Biochemist: The target is dihydrofolate reductase from Pseudomonadota, the enzyme that reduces dihydrofolate to tetrahydrofolate.

Its sequence is: MNINLIWAQAQDRVIGNHGSMPWHLPEDLAHFRITTKNSPVIMGRKTWESLPSKFRPLPDRRNIILTRQLNWGSEFTNDEVIKANSIESAKTPQITGSGVKEVWVIGGGQIYSQFLELASRIEITEIHESFEGDTLAPKLSLDTWKEVRRIPNVSSSGIKFDFVSYQRIQGEIGQHSLAF

The starting design, a 65-residue minibinder, is: SLTPNQIEHWGHKLMGFVDDKRADELLKEIFEHKQKYNKTGDEKHKKRAQELGDEFFKLVEKLHQ

Co-folded model of the target and the binder:
């Protein structure tokens, strides 16, 4: 079972400003839907709590909430919403579901950083514009991560962007890559 | 009440789970009014974003029933 990360960023790794995105990119919304379809999603507790309550959980997939808070989530009694109390537990079939091949980390920023050392693959939408921002994606070390596919695009509004796939370099995953 | 930034933020997240042309159109209009409100402070853009947001969230709620 693989843990994968997905996000969109502008130049200088900007992913947000004041709790909002400075771009509108419907092609990326479609990409996110297709990529994560039928897979469990992992998010931090703050991201979960920032969802309006009537839209919790996110539909059509298991919502895995990473938190160390012992009493969080005791009201959830089905498998639509599951607490993971550690990054290691988030990989287990009890948390992800039996027969699941991959799970997707969808944010926020600290969660991306925590899962980066366990992740096998990162899907990044790289937007070719500069925006002011107060929230940044984690830096990727080129010693650890290799770009394996880049699909250039132009949005209907004229914004240039790429869908980019990164894979962890084989020696880091296939041997003894358990570092956090 | 939600601010235009909050409305656009959650609209954006929810569109990752919804494939609907009207919802896409509403989110685009929400984004445009949010941007104008942030740039100018003109309250008519805040009010319009909130109206569009109400319509958007009702639509998404129906699509998930």
């Amino acid at each position: 079972m693989n843990i994968n990360l997905i996000w969109a960023q502008a130049q200088d790794r900007v992913i947000g400003n004041h709790g909002s995105m400075p771009w509108h990119l419907p092609e990326d919304l479609a990409h996110f839907r297709i990529t994560t379809k039928n897979s469990p999603v992992i998010m931090g507790r703050k991201t979960w709590e920032s969802l309006p309550s009537k839209f919790r959980p996110l539909p059509d997939r298991r919502n895995i909430i990473l938190t160390r808070q012992l009493n969080w989530g005791s009201e959830f009694t089905n498998d639509e919403v599951i607490k993971a109390n550690s990054i290691e537990s988030a990989k287990t079939p009890q948390i992800t579901g039996s027969g699941v091949k991959e799970v997707w980390v969808i944010g926020g920023g600290q969660i991306y950083s925590q899962f980066l050392e366990l992740a096998s693959r990162i899907e990044i939408t790289e937007i070719h514009e500069s925006f002011e921002g107060d929230t940044l994606a984690p830096k990727l070390s080129l010693d650890t991560w290799k770009e394996v596919r880049r699909i250039p695009n132009v949005s209907s509004s004229g914004i240039k962007f790429d869908f980019v796939s990164y894979q962890r370099i084989q020696g880091e995953i296939g041997q003894h890559s358990l570092a956090f | 009440s939600l601010t235009p930034n909050q409305i656009e933020h959650w609209g954006h997240k929810l569109m990752g789970f919804v494939d609907d042309k009207r919802a896409d159109e509403l989110l685009k209009e929400i984004f445009e009014h949010k941007q104008k409100y942030n740039k100018t402070g003109d309250e008519k853009h805040k009010k319009r974003a909130q109206e569009l947001g109400d319509e958007f969230f009702k639509l998404v709620e129906k699509l998930h029933q």

Where does it sit?

Structural biologist: Its three helices meet the target's loop around Ser20 to His24, the helix carrying Leu29 and Arg33, and the stretch from Ser50 to Arg61. All the structures and binding outcomes we discuss are computed, not measured. Each variant is compared with the parent, the best design so far.

Biochemist: What does K34W do in the binder's second helix?

Structural biologist: It is predicted to bind worse. Lys34 hydrogen-bonds to the target's Ser20 and Met21 backbone. The tryptophan variant has no reliable pose, so losing those bonds is only a possible explanation.

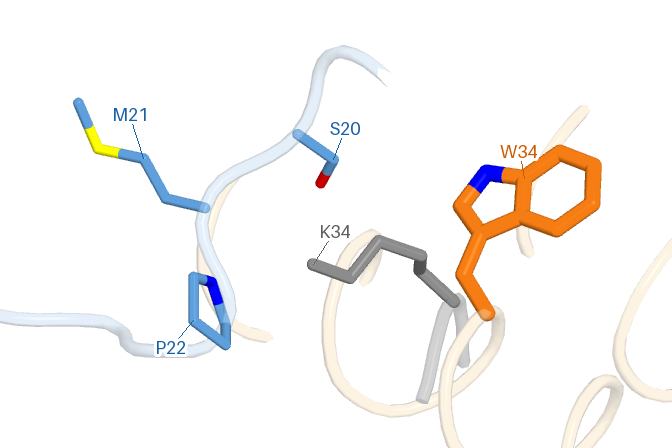
K34W overlaid on the parent's pose near target Ser20, Met21 and Pro22, with the old side chain gray, the new orange and the target blue. Each close-up shows one of several predicted models, with close polar atoms joined by dashes; the discussion ignores those that don't recur across predictions.

Biochemist: And M15Y, in the first helix?

Structural biologist: This too is predicted to bind worse. Met15 rests against target Leu29, and its backbone hydrogen-bonds to target Arg33. With tyrosine the binder's placement is uncertain; perhaps a rigid ring fits less easily than flexible methionine.

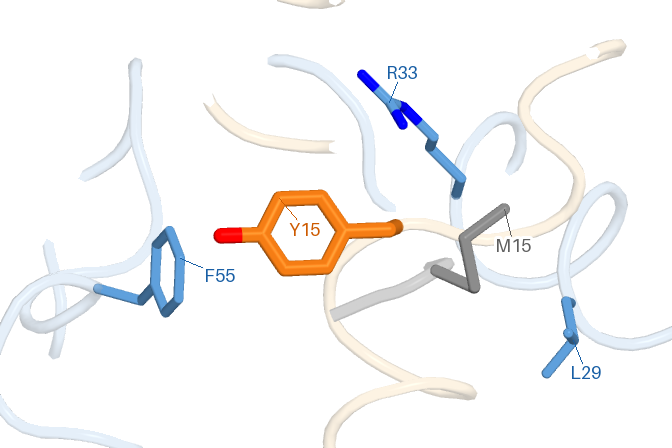
M15Y beside target Leu29, Arg33 and Phe55.

Biochemist: What about E8Y, in the same helix?

Structural biologist: That variant is predicted to bind better and becomes the parent. Glu8 hydrogen-bonds to the target's Ser20 and Met21 backbone. Tyrosine instead lies against Met21 and hydrogen-bonds to the target's His24 and Trp23 backbone. Combining ring packing with polar bonds seems to outweigh the losses, which include binder Lys34's bond to Ser20.

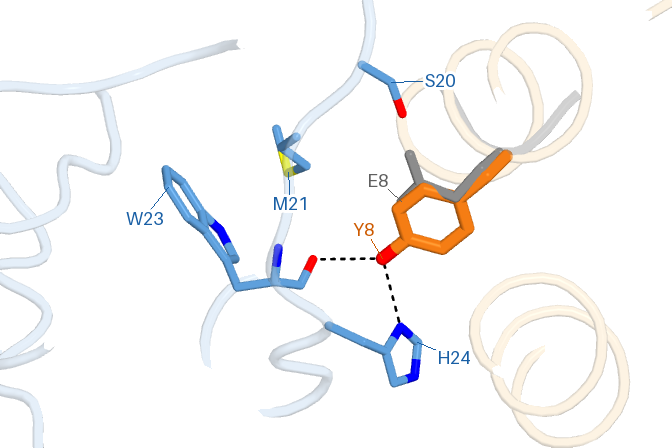
E8Y with target Ser20, Met21, Trp23 and His24.

Biochemist: Suppose that position becomes arginine, Y8R?

Structural biologist: Then it is predicted to bind far worse, and no dependable pose emerges. Arginine can donate hydrogen bonds, but presumably cannot reproduce the ring's fit against target Met21 while reaching Trp23 and His24.

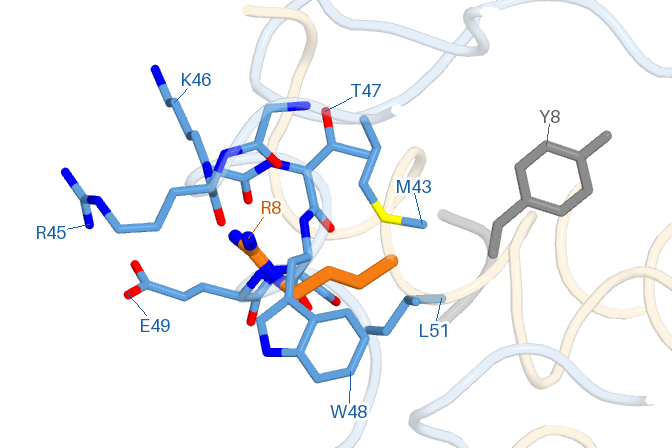
Y8R overlaid on the parent's pose, with target Met43 through Leu51.

Biochemist: How does V60A fare, in the third helix?

Structural biologist: It is predicted to bind worse. Both valine and alanine touch target Phe55, but a lone methyl group probably covers less of that ring.

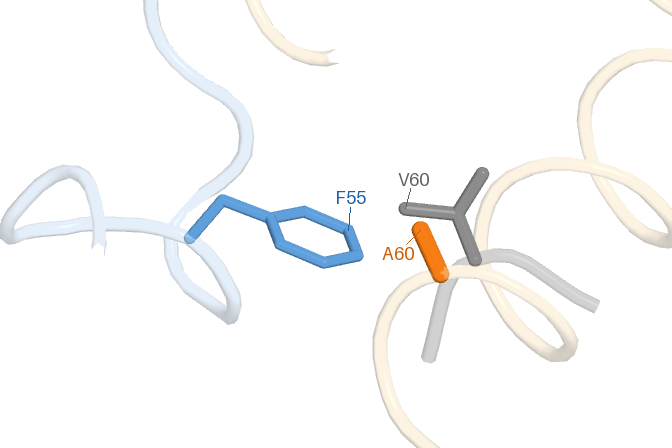
V60A next to target Phe55.

Biochemist: And F17M in the first helix, with H64F in the third?

Structural biologist: The pair is predicted to bind worse. Met17 keeps phenylalanine's contacts with target Leu58, Pro59 and Arg61 but loses Phe32, while Phe64 keeps target Pro59 and adds Phe55. Elsewhere, binder Trp10 and Lys13 gain contacts, and binder His9 loses its hydrogen bond to the target's Gly19 backbone. Removing the ring at 17 may be the cost, but the replacements' effects cannot be separated.

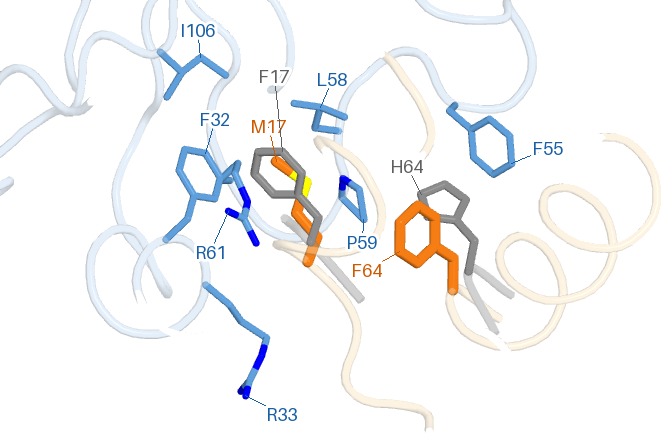
F17M and H64F among target Phe32, Phe55, Leu58, Pro59 and Arg61.

Biochemist: What happens with V18D, in the loop after the first helix?

Structural biologist: It is predicted to bind far worse, with no trustworthy pose. Val18 bonds to target Arg33 through its backbone, which aspartate also has, so the contacts don't explain this. Aspartate might disturb the loop where binder Asp19 already forms a salt bridge with Arg33.

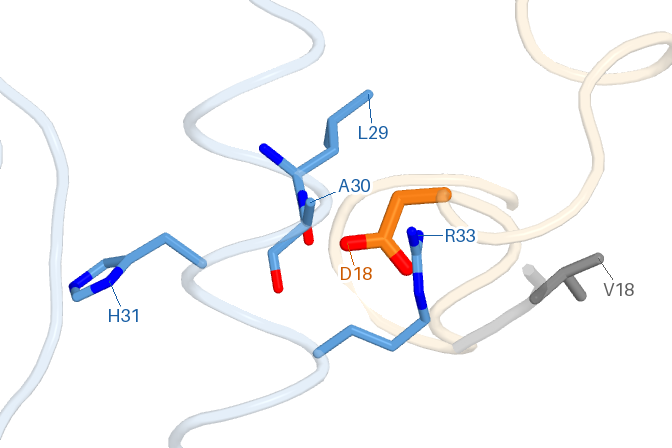
V18D overlaid on the parent's pose near target Leu29, Ala30, His31 and Arg33.

Biochemist: And N5Y, early in the first helix?

Structural biologist: With that replacement the design is predicted to bind worse. Asn5 sits against target Ser20 and hydrogen-bonds to it through the binder backbone. Tyrosine touches target His18 instead, apparently a poor exchange.

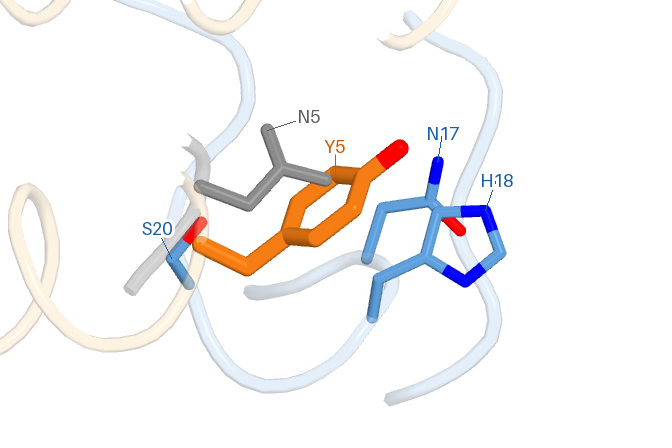
N5Y with target Asn17, His18 and Ser20.

Biochemist: What about F17M together with F31Q, in the second helix?

Structural biologist: This variant is predicted to bind far worse and cannot be placed reliably. In the parent, Phe17 meets the patch around target Phe32 and Leu58, while Phe31 lies along target Pro22, Trp23 and His24. Removing both rings probably weakens two separate patches, though neither replacement can be blamed alone.

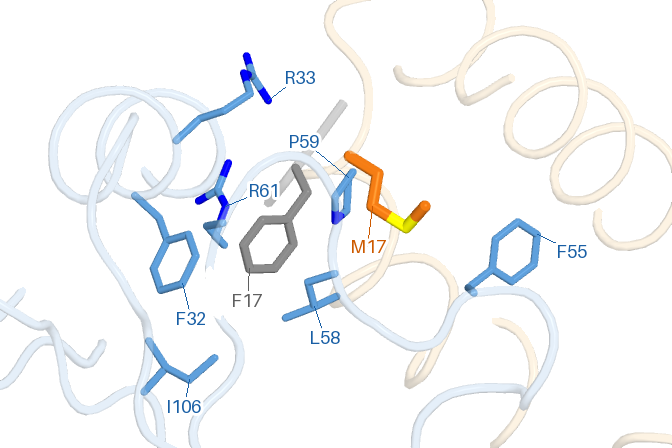
F17M overlaid on the parent's pose near target Phe32, Leu58, Pro59 and Arg61.

Biochemist: How about M15F, in the first helix?

Structural biologist: It is predicted to bind worse. Phenylalanine still touches target Leu29, but the backbone hydrogen bond to target Arg33 disappears. Taken with the tyrosine variant, this suggests that rings fit awkwardly here.

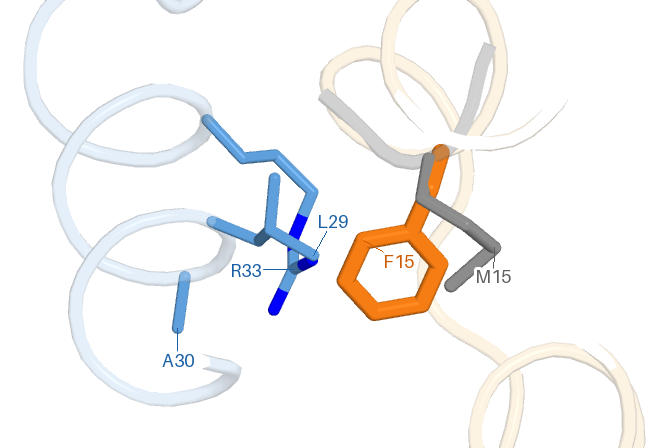
M15F beside target Leu29, Ala30 and Arg33.

Biochemist: And Y8R combined with F57V, in the third helix?

Structural biologist: The combination is predicted to bind far worse, without a credible pose. It removes Tyr8 from the loop around target Met21, and Phe57 from target Phe55. Y8R alone already causes a large drop, so we learn little about valine.

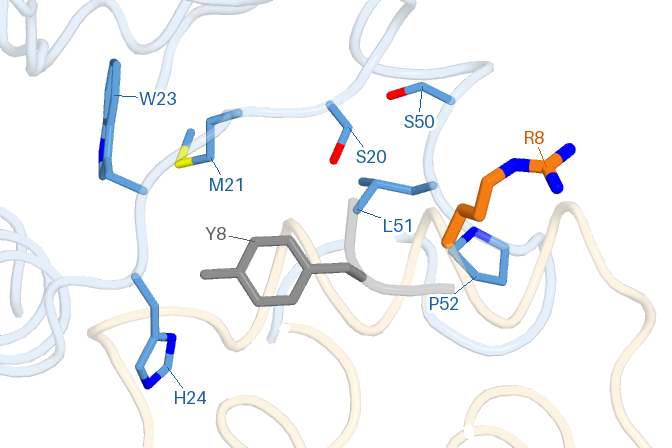
Y8R overlaid on the parent's pose, with target Ser20, Met21, Trp23, His24 and Ser50 to Pro52.

Biochemist: What does leucine do there, Y8L?

Structural biologist: Again the design is predicted to bind far worse. Leu8 makes no lasting target contact, and binder Asn5 stops packing against target Ser20, although binder His12 gains a hydrogen bond to target His24. Hydrophobicity seems insufficient without tyrosine's reach and hydroxyl.

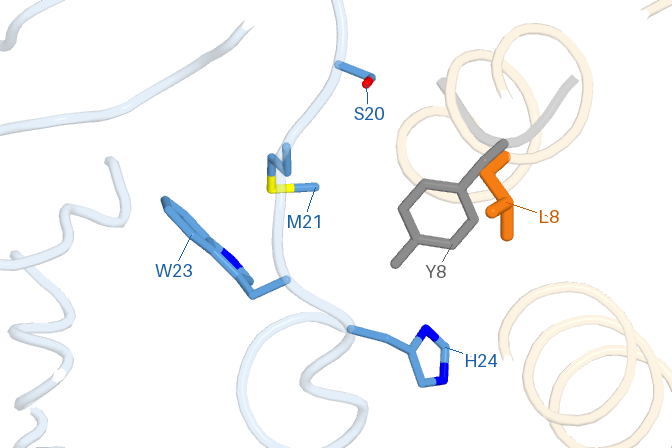
Y8L with target Ser20, Met21, Trp23 and His24.

Biochemist: And K13L, also in the first helix?

Structural biologist: It is predicted to bind better, so K13L joins E8Y in the parent. Lysine touches target Leu51; leucine touches both Leu51 and Leu58. An uncharged side chain plausibly suits these greasy neighbours, even though binder His9 loses its bond to target Gly19.

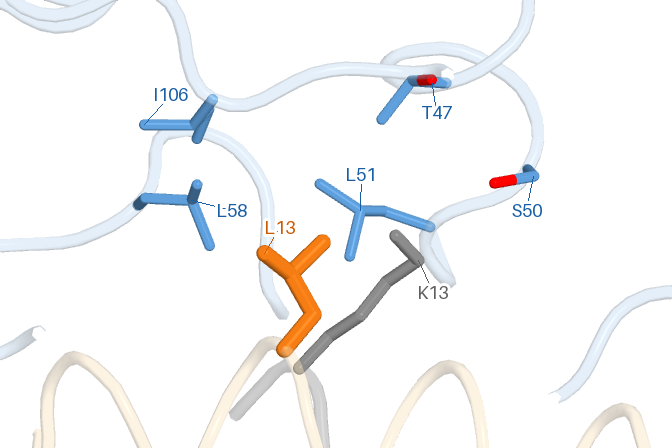
K13L among target Thr47, Ser50, Leu51, Leu58 and Ile106.

Biochemist: What about H9A in the first helix, with D24M in the second?

Structural biologist: That variant is predicted to bind better, and both replacements are kept. His9 only grazes target Gly19 and Ser20, whereas alanine settles against Ser20. Asp24 has no consistent partner, whereas methionine reaches the nonpolar side chains of target Pro26 and Leu29. Either or both could supply the gain.

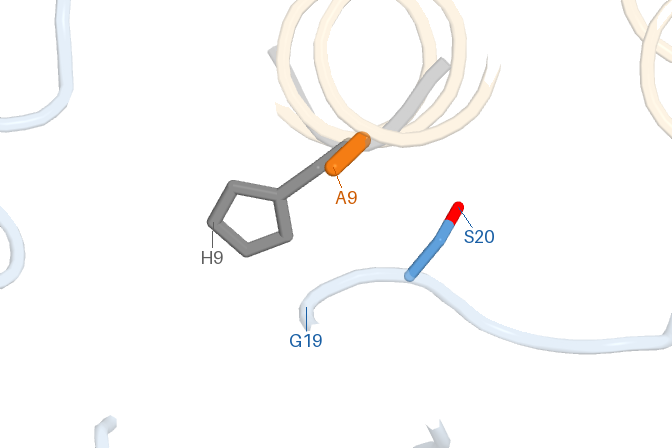
H9A beside target Gly19 and Ser20.

Biochemist: And H64M, in the third helix?

Structural biologist: It is predicted to bind better and is carried forward. Methionine gives up histidine's hydrogen bond to the target's Pro57 backbone, keeps Pro59 and adds Phe55, while binder Glu61 gains packing against target Lys54. A flexible nonpolar chain seems to suit this surface. Phenylalanine reaches the same partners, but appears only alongside F17M, so its own effect is unknown.

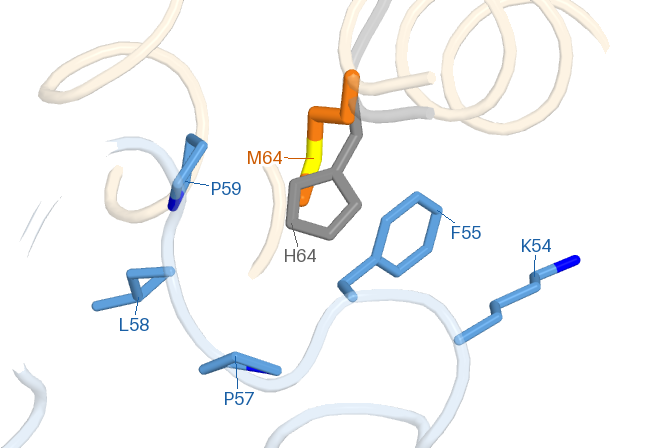
H64M with target Lys54, Phe55, Pro57, Leu58 and Pro59.

Biochemist: Which design comes out best overall?

Structural biologist: The one carrying E8Y, H9A, K13L, D24M and H64M. It is predicted to bind far better than the start, with a confidently modelled interface.

Its sequence is: SLTPNQIYAWGHLLMGFVDDKRAMELLKEIFEHKQKYNKTGDEKHKKRAQELGDEFFKLVEKLMQ

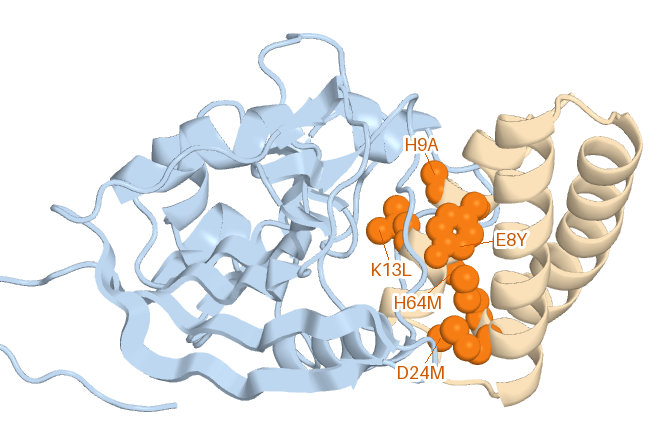
The whole final complex, with the target pale blue, the binder pale orange and side chains that differ from the start as orange spheres.

Biochemist: So what does this target want from a binder?

Structural biologist: The predictions favor packing combined with hydrogen bonds along the target's Ser20 to His24 loop, supplied by binder Tyr8, Asn5, Phe31 and Lys34. Around target Leu51, Phe55, Leu58 and Pro59, they favor nonpolar binder side chains: Leu13, Val60 and Met64, probably with the ring of Phe17. Near target Leu29 and Arg33, they favor keeping the binder's flexible Met15 and its Val18, beside the Asp19 salt bridge. The binder's small Ala9 and nonpolar Met24 are supported only as a pair.

They argue against arginine or leucine at binder position 8, aspartate at 18, alanine at 60, bulky aromatics at 5, 15 and 34, and removing the rings at 17 and 31 together.